# Substitutions in a minibinder against a tail assembly chaperone

The target is the Pipefishvirus tail assembly chaperone.

Target sequence: MAEQYVTIEGTGTAVILKKGERRQVALTSRVTRLVARGYVQIVDYHGPTADDPQELPDETPDQAPEPEVTEAPAKNASADTWRKFVAGPAGIPGVEAEQIAETGRDELIAAWEAYTEAQRGGHS

Starting binder: SRFMRRMYRRELERMIREREARPDEFDDLFIKTGQFLIDNGVASSLMLNIITNSFLADDNRATIRLLYSVADRLQ

Computed backbone of the complex, before any changes:
């Protein structure tokens, strides 16, 4: 099923979102609970809102796949190389360019390792 | 910082126990733990954003694992 996406805005809790800060997220049960408790508010709805949900036209069947850069750089690669990777389509989604730009190589590597381990469900 | 590490790990253990049974309690523990990280400056803004994204995606297991990564750096 197509996922419902929303834009949420922080109401002043520092741990979730700063007041006025916005983020586009899937409308999960958790997001619904956070809205009900006043930690965030929904300011826009995205996703399946069509009144006639026919098959979407395949308007871009020749869109090239994302670049094949799917592997992390070597751990001895430069900070700039790591920043470009983390910011790219194979990197860490949903992070701010400013946060990446101010983060050093060793911390970028640590963040990437934590993210990938958490996403894969690690066997340990 | 030994006291801080112990307090932080106790919160994570509570999050593990509440993950499946009490979604509201898990959410409260996450918010408390996140506030602790901010108050003590123990995670970068990048790491906090990654953790928050995982939480908002309703991925409790990934969220706990990310929080443990921060715990490994507490001194």
């Amino acid at each position: 099923m197509a996922e419902q996406y929303v834009t949420i805005e922080g109401t002043g809790t520092a741990v979730i979102l700063k007041k006025g800060e916005r983020r586009q997220v899937a409308l999960t049960s958790r997001v619904t609970r956070l809205v009900a408790r006043g930690y965030v508010q929904i300011v826009d709805y995205h996703g399946p809102t069509a009144d006639d949900p026919q098959e979407l036209p395949d308007e871009t069947p020749d869109q090239a796949p994302e670049p094949e850069v799917t592997e992390a750089p070597a751990k001895n690669a430069s900070a700039d190389t790591w920043r470009k990777f983390v910011a790219g389509p194979a990197g860490i989604p949903g992070v701010e360019a400013e946060q990446i730009a101010e983060t050093g190589r060793d911390e970028l590597i640590a963040a990437w390792e934590a993210y990938t381990e958490a996403q894969r469900g690690g066997h340990s | 910082s030994r006291f801080m590490r112990r307090m932080y790990r106790r919160e994570l253990e509570r999050m593990i126990r509440e993950r499946e049974a009490r979604p509201d309690e898990f959410d409260d523990l996450f918010i408390k733990t996140g506030q602790f990280l901010i108050d003590n400056g123990v995670a970068s803004s990048l790491m906090l954003n990654i953790i928050t994204n995982s939480f908002l995606a309703d991925d409790n297991r990934a969220t706990i694992r990310l929080l443990y990564s921060v715990a490994d750096r507490l001194q």

All structures and changes in binding here are computed predictions, unconfirmed by experiment.

## S44N, L46A, T52W

Q: Our template, the best design so far, is initially the starting binder. Its Ser44 hydrogen-bonds to target Glu107, Leu46 rests against target Val95, Gln99 and Thr103, and Thr52 contacts target Val15 and Ile16. What do S44N, L46A and T52W do?

A: The calculation strongly disfavors them. Asn44 still reaches Glu107, but Ala46 only grazes the target and Trp52 loses a hydrogen bond to Val15's backbone. Shrinking the leucine probably leaves a hydrophobic gap.

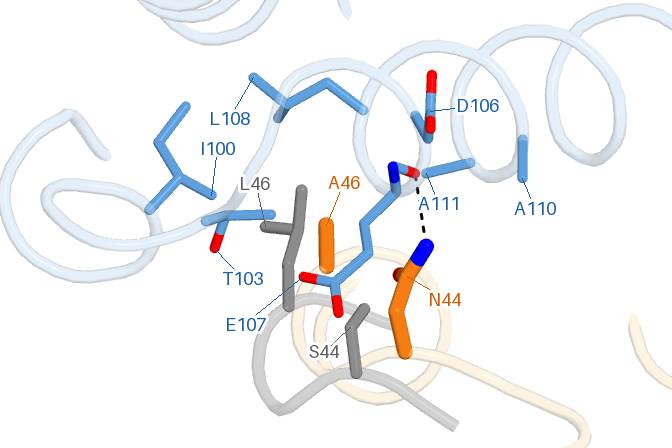
L46A and S44N near target Thr103 and Glu107, with old side chains gray, new ones orange and target residues blue. Here and below, any dashes link polar atoms that lie close in one sampled model; only those that persist from model to model count as bonds in the text.

## M47Q, L56F, L66E

Q: Binder Met47 and Leu66 together cover target Ala111, Ala114 and Ala118, while binder Leu56 meets target Ile8 and Val25. How do M47Q, L56F and L66E fare?

A: This mutant is disfavored. Phe56 reaches more target residues, but Gln47 and Glu66 make no lasting contact. Polar side chains likely suit the alanine patch poorly.

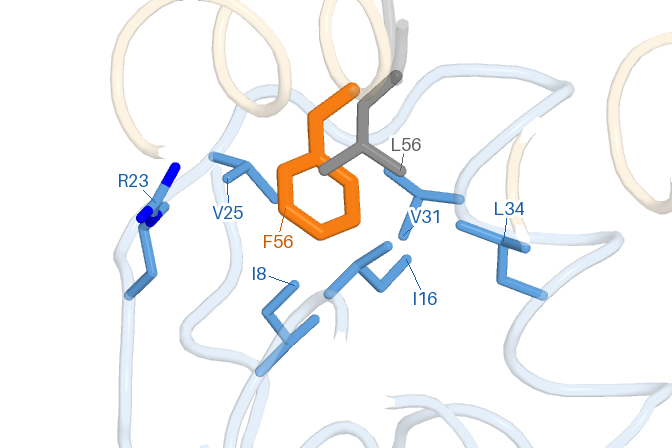
L56F among target Ile8, Val25 and Leu34, with the template overlaid on the new pose.

## N49W, R65Y

Q: Binder Asn49 hydrogen-bonds to target Arg23, Gly94 and Gln99, and binder Arg65 contacts target Ala118, Gly121 and Gly122. What about N49W with R65Y?

A: The pair is disfavored. Trp49 packs broadly but keeps only the Gly94 hydrogen bond, and Tyr65 touches just Ala118. The lost polar contacts may outweigh the added packing.

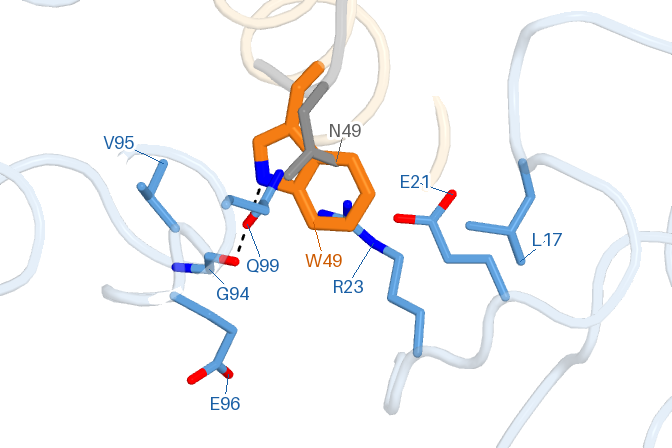
N49W beside target Arg23, Gly94 and Gln99.

## P23Q, R65W

Q: Binder Pro23 brushes target Arg33, and binder Arg65 bonds to target Gly122's backbone. Do P23Q and R65W help?

A: The calculation disfavors them, although Gln23 bonds to Arg33 and Trp65 to target Gly121's backbone. Losses elsewhere, including binder Asn49's bond to target Gly94, may contribute.

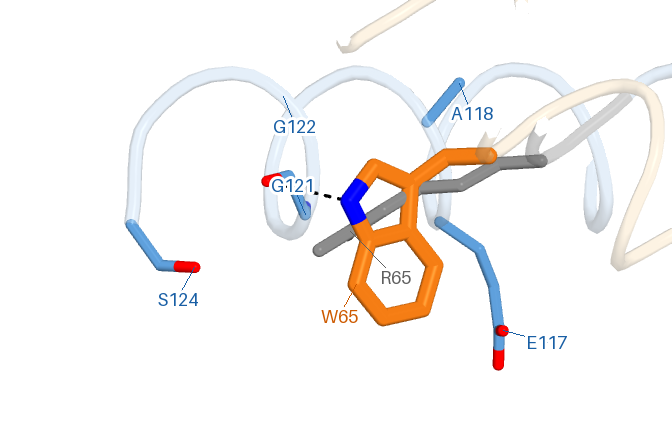
R65W near target Ala118 and Gly121.

## N53Y, D58Q

Q: Binder Asn53 hydrogen-bonds to target Arg23 and Gly94, and binder Asp58 forms a salt bridge with target Arg30. What follows from N53Y and D58Q?

A: They are disfavored. Tyr53 merely leans on Arg23, and Gln58 trades the salt bridge for hydrogen bonds to target Thr28 and Arg30, plausibly a poor exchange.

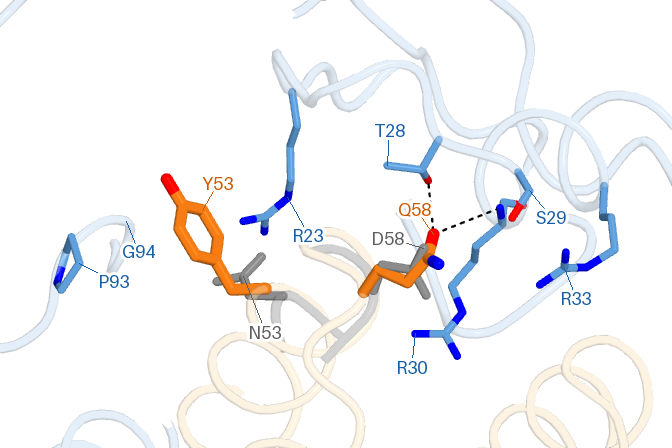
D58Q and N53Y with target Arg23, Thr28 and Arg30.

## N49Q, F55M, A62W

Q: Binder Asn49 bonds to target Arg23, Gly94 and Gln99, binder Phe55 lies against target Ile16, Arg30 and Leu34, and binder Ala62 meets target Ala118. Where do N49Q, F55M and A62W lead?

A: The mutant is strongly disfavored. Gln49 bonds to target Glu96's backbone instead, Met55 retains only Arg30, and Trp62 adds target Tyr115 and Gln119. Losing the ring at 55 is one possible cause.

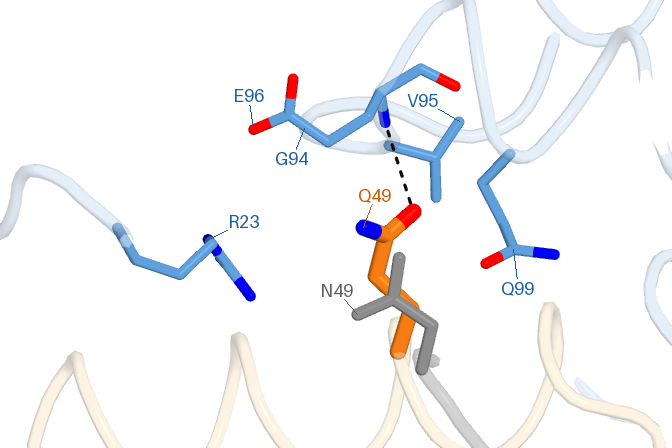
N49Q near target Arg23, Glu96 and Gln99.

## I50L, F55V, D58P

Q: Binder Ile50 touches target Ile92, while binder Phe55 and Asp58 both engage target Arg30. What happens with I50L, F55V and D58P?

A: The calculation heavily disfavors them and cannot place the binder reliably, so new contacts are unknown. Removing both a ring and a charge beside Arg30 may be too costly.

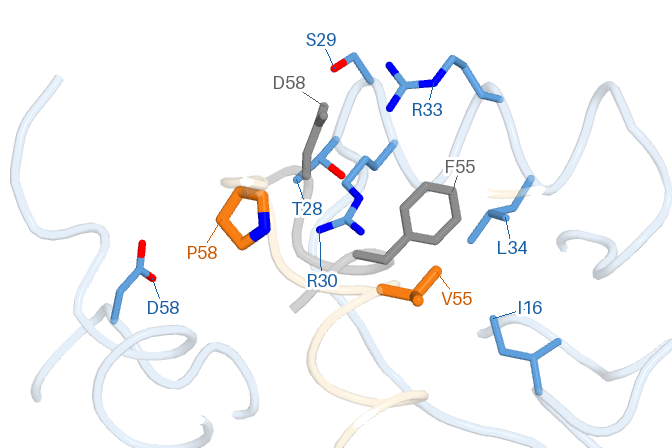
F55V and D58P with target Ile16, Arg30 and Leu34.

## Q35S, L66I, S69A

Q: Binder Gln35 skims target Ala14 and Val15, and binder Leu66 and Ser69 share target Ala114. How do Q35S, L66I and S69A compare?

A: They are disfavored, though local contacts hardly change. Binder Asn49 and Asn53 both lose their bonds to target Gly94, suggesting an indirect effect.

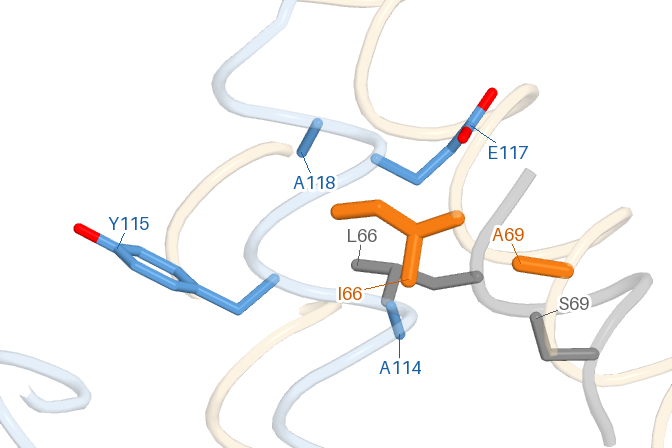
L66I and S69A facing target Ala114 and Ala118.

## F26M, I50Q, R65Y

Q: Binder Phe26, Ile50 and Arg65 touch target Arg30, Ile92 and Ala118, respectively. What comes of F26M, I50Q and R65Y?

A: The calculation disfavors the trio. Met26 scarcely reaches Arg30, Gln50 meets target Ile92 and Ala111, and Tyr65 meets target Glu117 and Ala118. Placing an amide among nonpolar groups at 50 may carry a penalty.

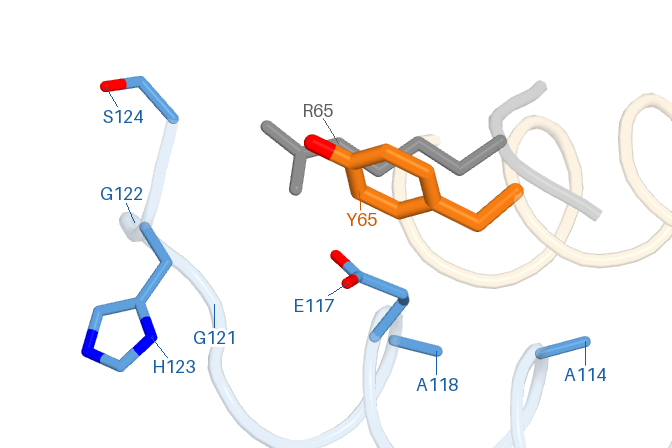
R65Y beside target Glu117 and Ala118.

## P23Y, N49D

Q: Binder Pro23 lightly contacts target Arg33, and binder Asn49 links target Arg23, Gly94 and Gln99. What do you expect from P23Y and N49D?

A: This pair is disfavored. Tyr23 finds no stable partner. Asp49 forms a salt bridge with Arg23, but loses Gly94 and Gln99 and approaches the negative target Glu21, which may offset the gain.

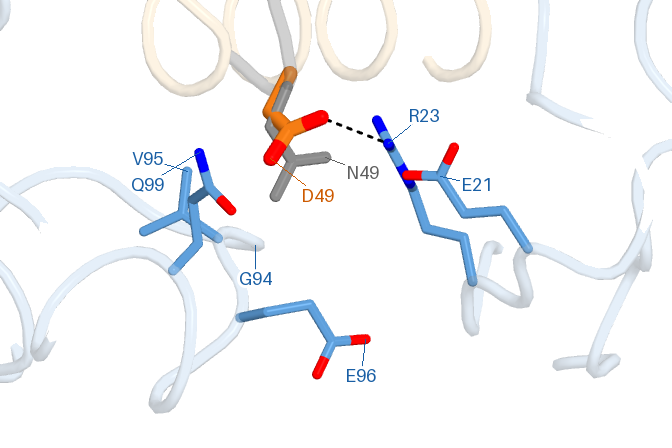
N49D near target Glu21 and Arg23.

## D24T, N60Q

Q: Binder Asp24 pairs with target Arg33, and binder Asn60 hydrogen-bonds to target Arg30. How are D24T and N60Q judged?

A: They are strongly disfavored, and no dependable binding arrangement emerges. Contacts therefore cannot tell us which substitution matters.

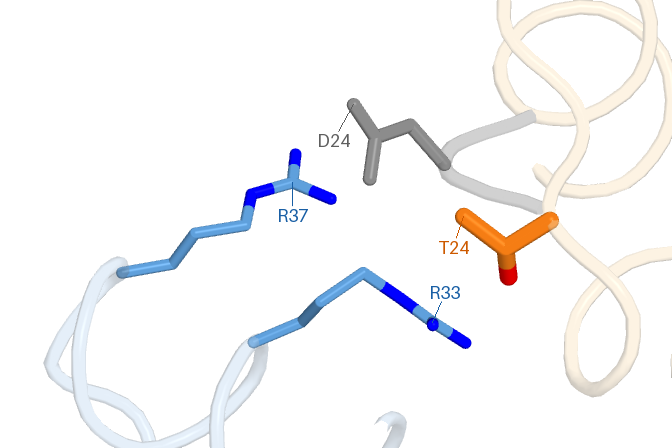
D24T near target Arg33 and Arg37, with the mutant overlaid on the template's pose.

## Q35R, R65Y

Q: Binder Gln35 grazes target Ala14 and Val15, and binder Arg65 contacts target Ala118, Gly121 and Gly122. What does Q35R with R65Y do?

A: The calculation is essentially indifferent, so the template stays. Arg35 settles against Val15, and Tyr65 against target Glu117 and Ala118. Tyrosine seems tolerable here, unless the two effects cancel.

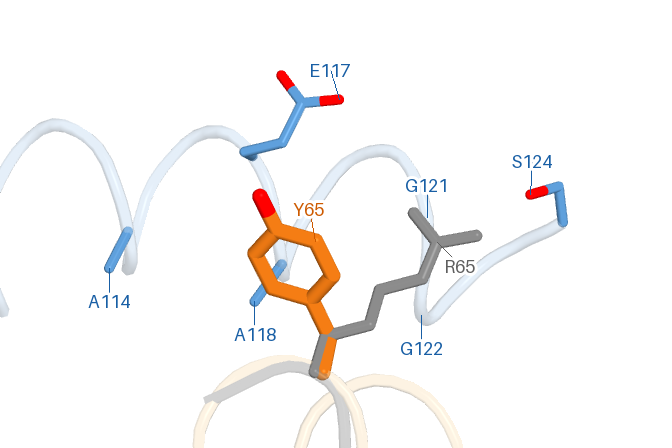
R65Y with target Glu117, Ala118 and Gly122.

## R19L, S54A

Q: Neither Arg19 nor Ser54 of the binder consistently touches the target. What is the effect of R19L and S54A?

A: The mutant is favored and becomes the template. Neither new residue engages the target, and binder Asp24 loses its salt bridge, so contacts do not explain the gain. Alanine might stabilize the third helix, which carries much of the interface.

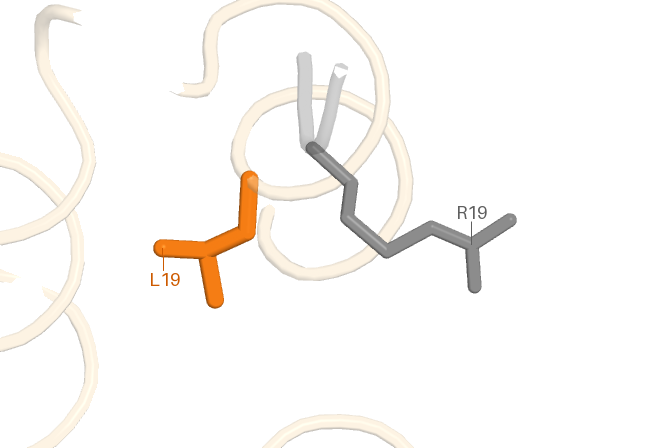
R19L, with the earlier binder overlaid on the new pose and no target residue near enough to draw.

## S44V, L46Q

Q: Binder Ser44 bonds to target Glu107, and binder Leu46 now lies among target Val95, Gln99, Thr103 and Ala111. What about S44V and L46Q?

A: The calculation strongly disfavors them. Val44 loses the hydrogen bond, while Gln46 bonds to Gln99's backbone and packs only against target Ile100. As with L46A, lost hydrophobic packing is a likely cause, though position 44 changes in both mutants.

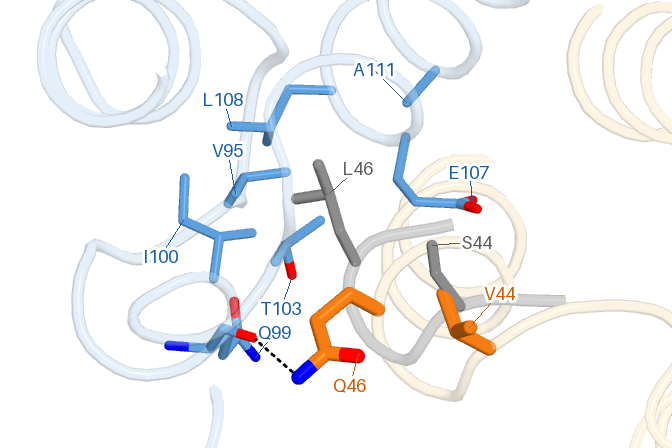
L46Q and S44V near target Gln99, Ile100 and Glu107.

## F26Y, N49E

Q: Binder Phe26 rests on target Arg30, and binder Asn49 bonds to target Arg23 and Gln99. How do F26Y and N49E fare?

A: They are favored, and both enter the template. Tyr26 keeps Arg30. Glu49 forms a salt bridge with Arg23 and touches target Val95, despite the nearby target acids Glu21 and Glu96. Its extra length over aspartate may let it combine charge pairing with packing, although neither acid is tested alone.

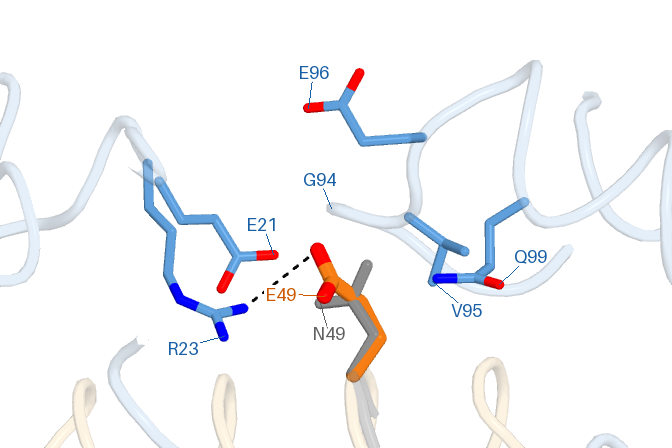
N49E among target Arg23, Val95 and Glu96.

## Y26F, F55W, L67I

Q: Binder Tyr26 touches target Arg30, binder Phe55 meets target Arg30 and Leu34, and binder Leu67 has no regular target partner. What do Y26F, F55W and L67I bring?

A: The calculation favors this mutant, making it the template. Trp55 keeps both partners and adds target Leu17, while the restored Phe26 only brushes Arg30 and Ile67 stays off the interface. The larger ring may help, as may a new salt bridge from binder Arg65 to target Glu117.

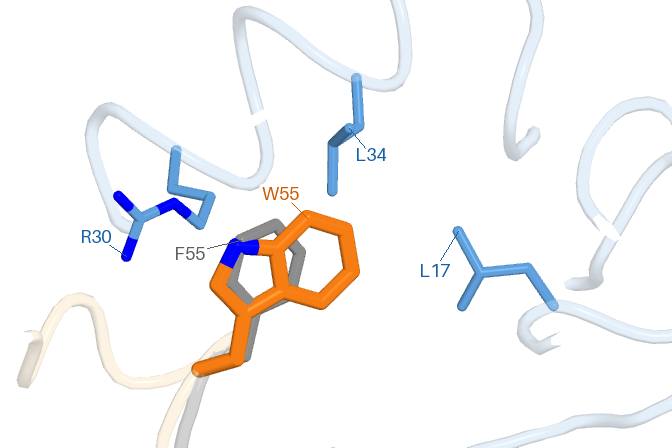
F55W against target Leu17, Arg30 and Leu34.

## What the predictions favor

The best design carries R19L, N49E, S54A, F55W and L67I, and the calculation strongly favors it over the start.

Final binder: SRFMRRMYRRELERMIRELEARPDEFDDLFIKTGQFLIDNGVASSLMLEIITNAWLADDNRATIRLIYSVADRLQ

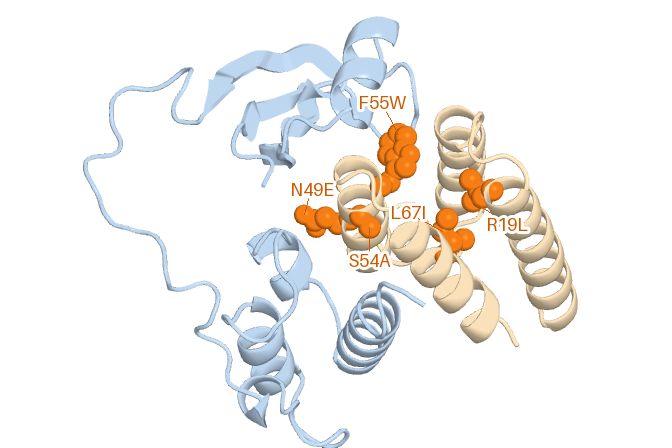
The final complex, with the target pale blue, the binder pale orange and the changed side chains as orange spheres.

Because substitutions always come in groups, single-position preferences are inferences. The predictions favor a third helix rich in hydrophobic contacts: Leu46 against target Val95, Met47 against target Ala111 and Ala114, Ile50 against target Ile92, and a large aromatic at 55 beside target Leu17 and Leu34. On the fourth helix, binder Leu66 covers more of the alanine patch.

Among polar contacts, they favor binder Glu49, which finally hydrogen-bonds to target Gln99 and Glu96's backbone, and binder Asn53 at target Gly94. The best design also keeps binder Asp27, Asp28 and Asp58 opposite the target's cluster of Arg30, Arg33 and Arg37, with binder Asn60 bonded to Arg30.

The predictions argue against shrinking binder positions 46 or 55, putting polar groups at 46, 47, 50 or 66, and removing the charge at 58.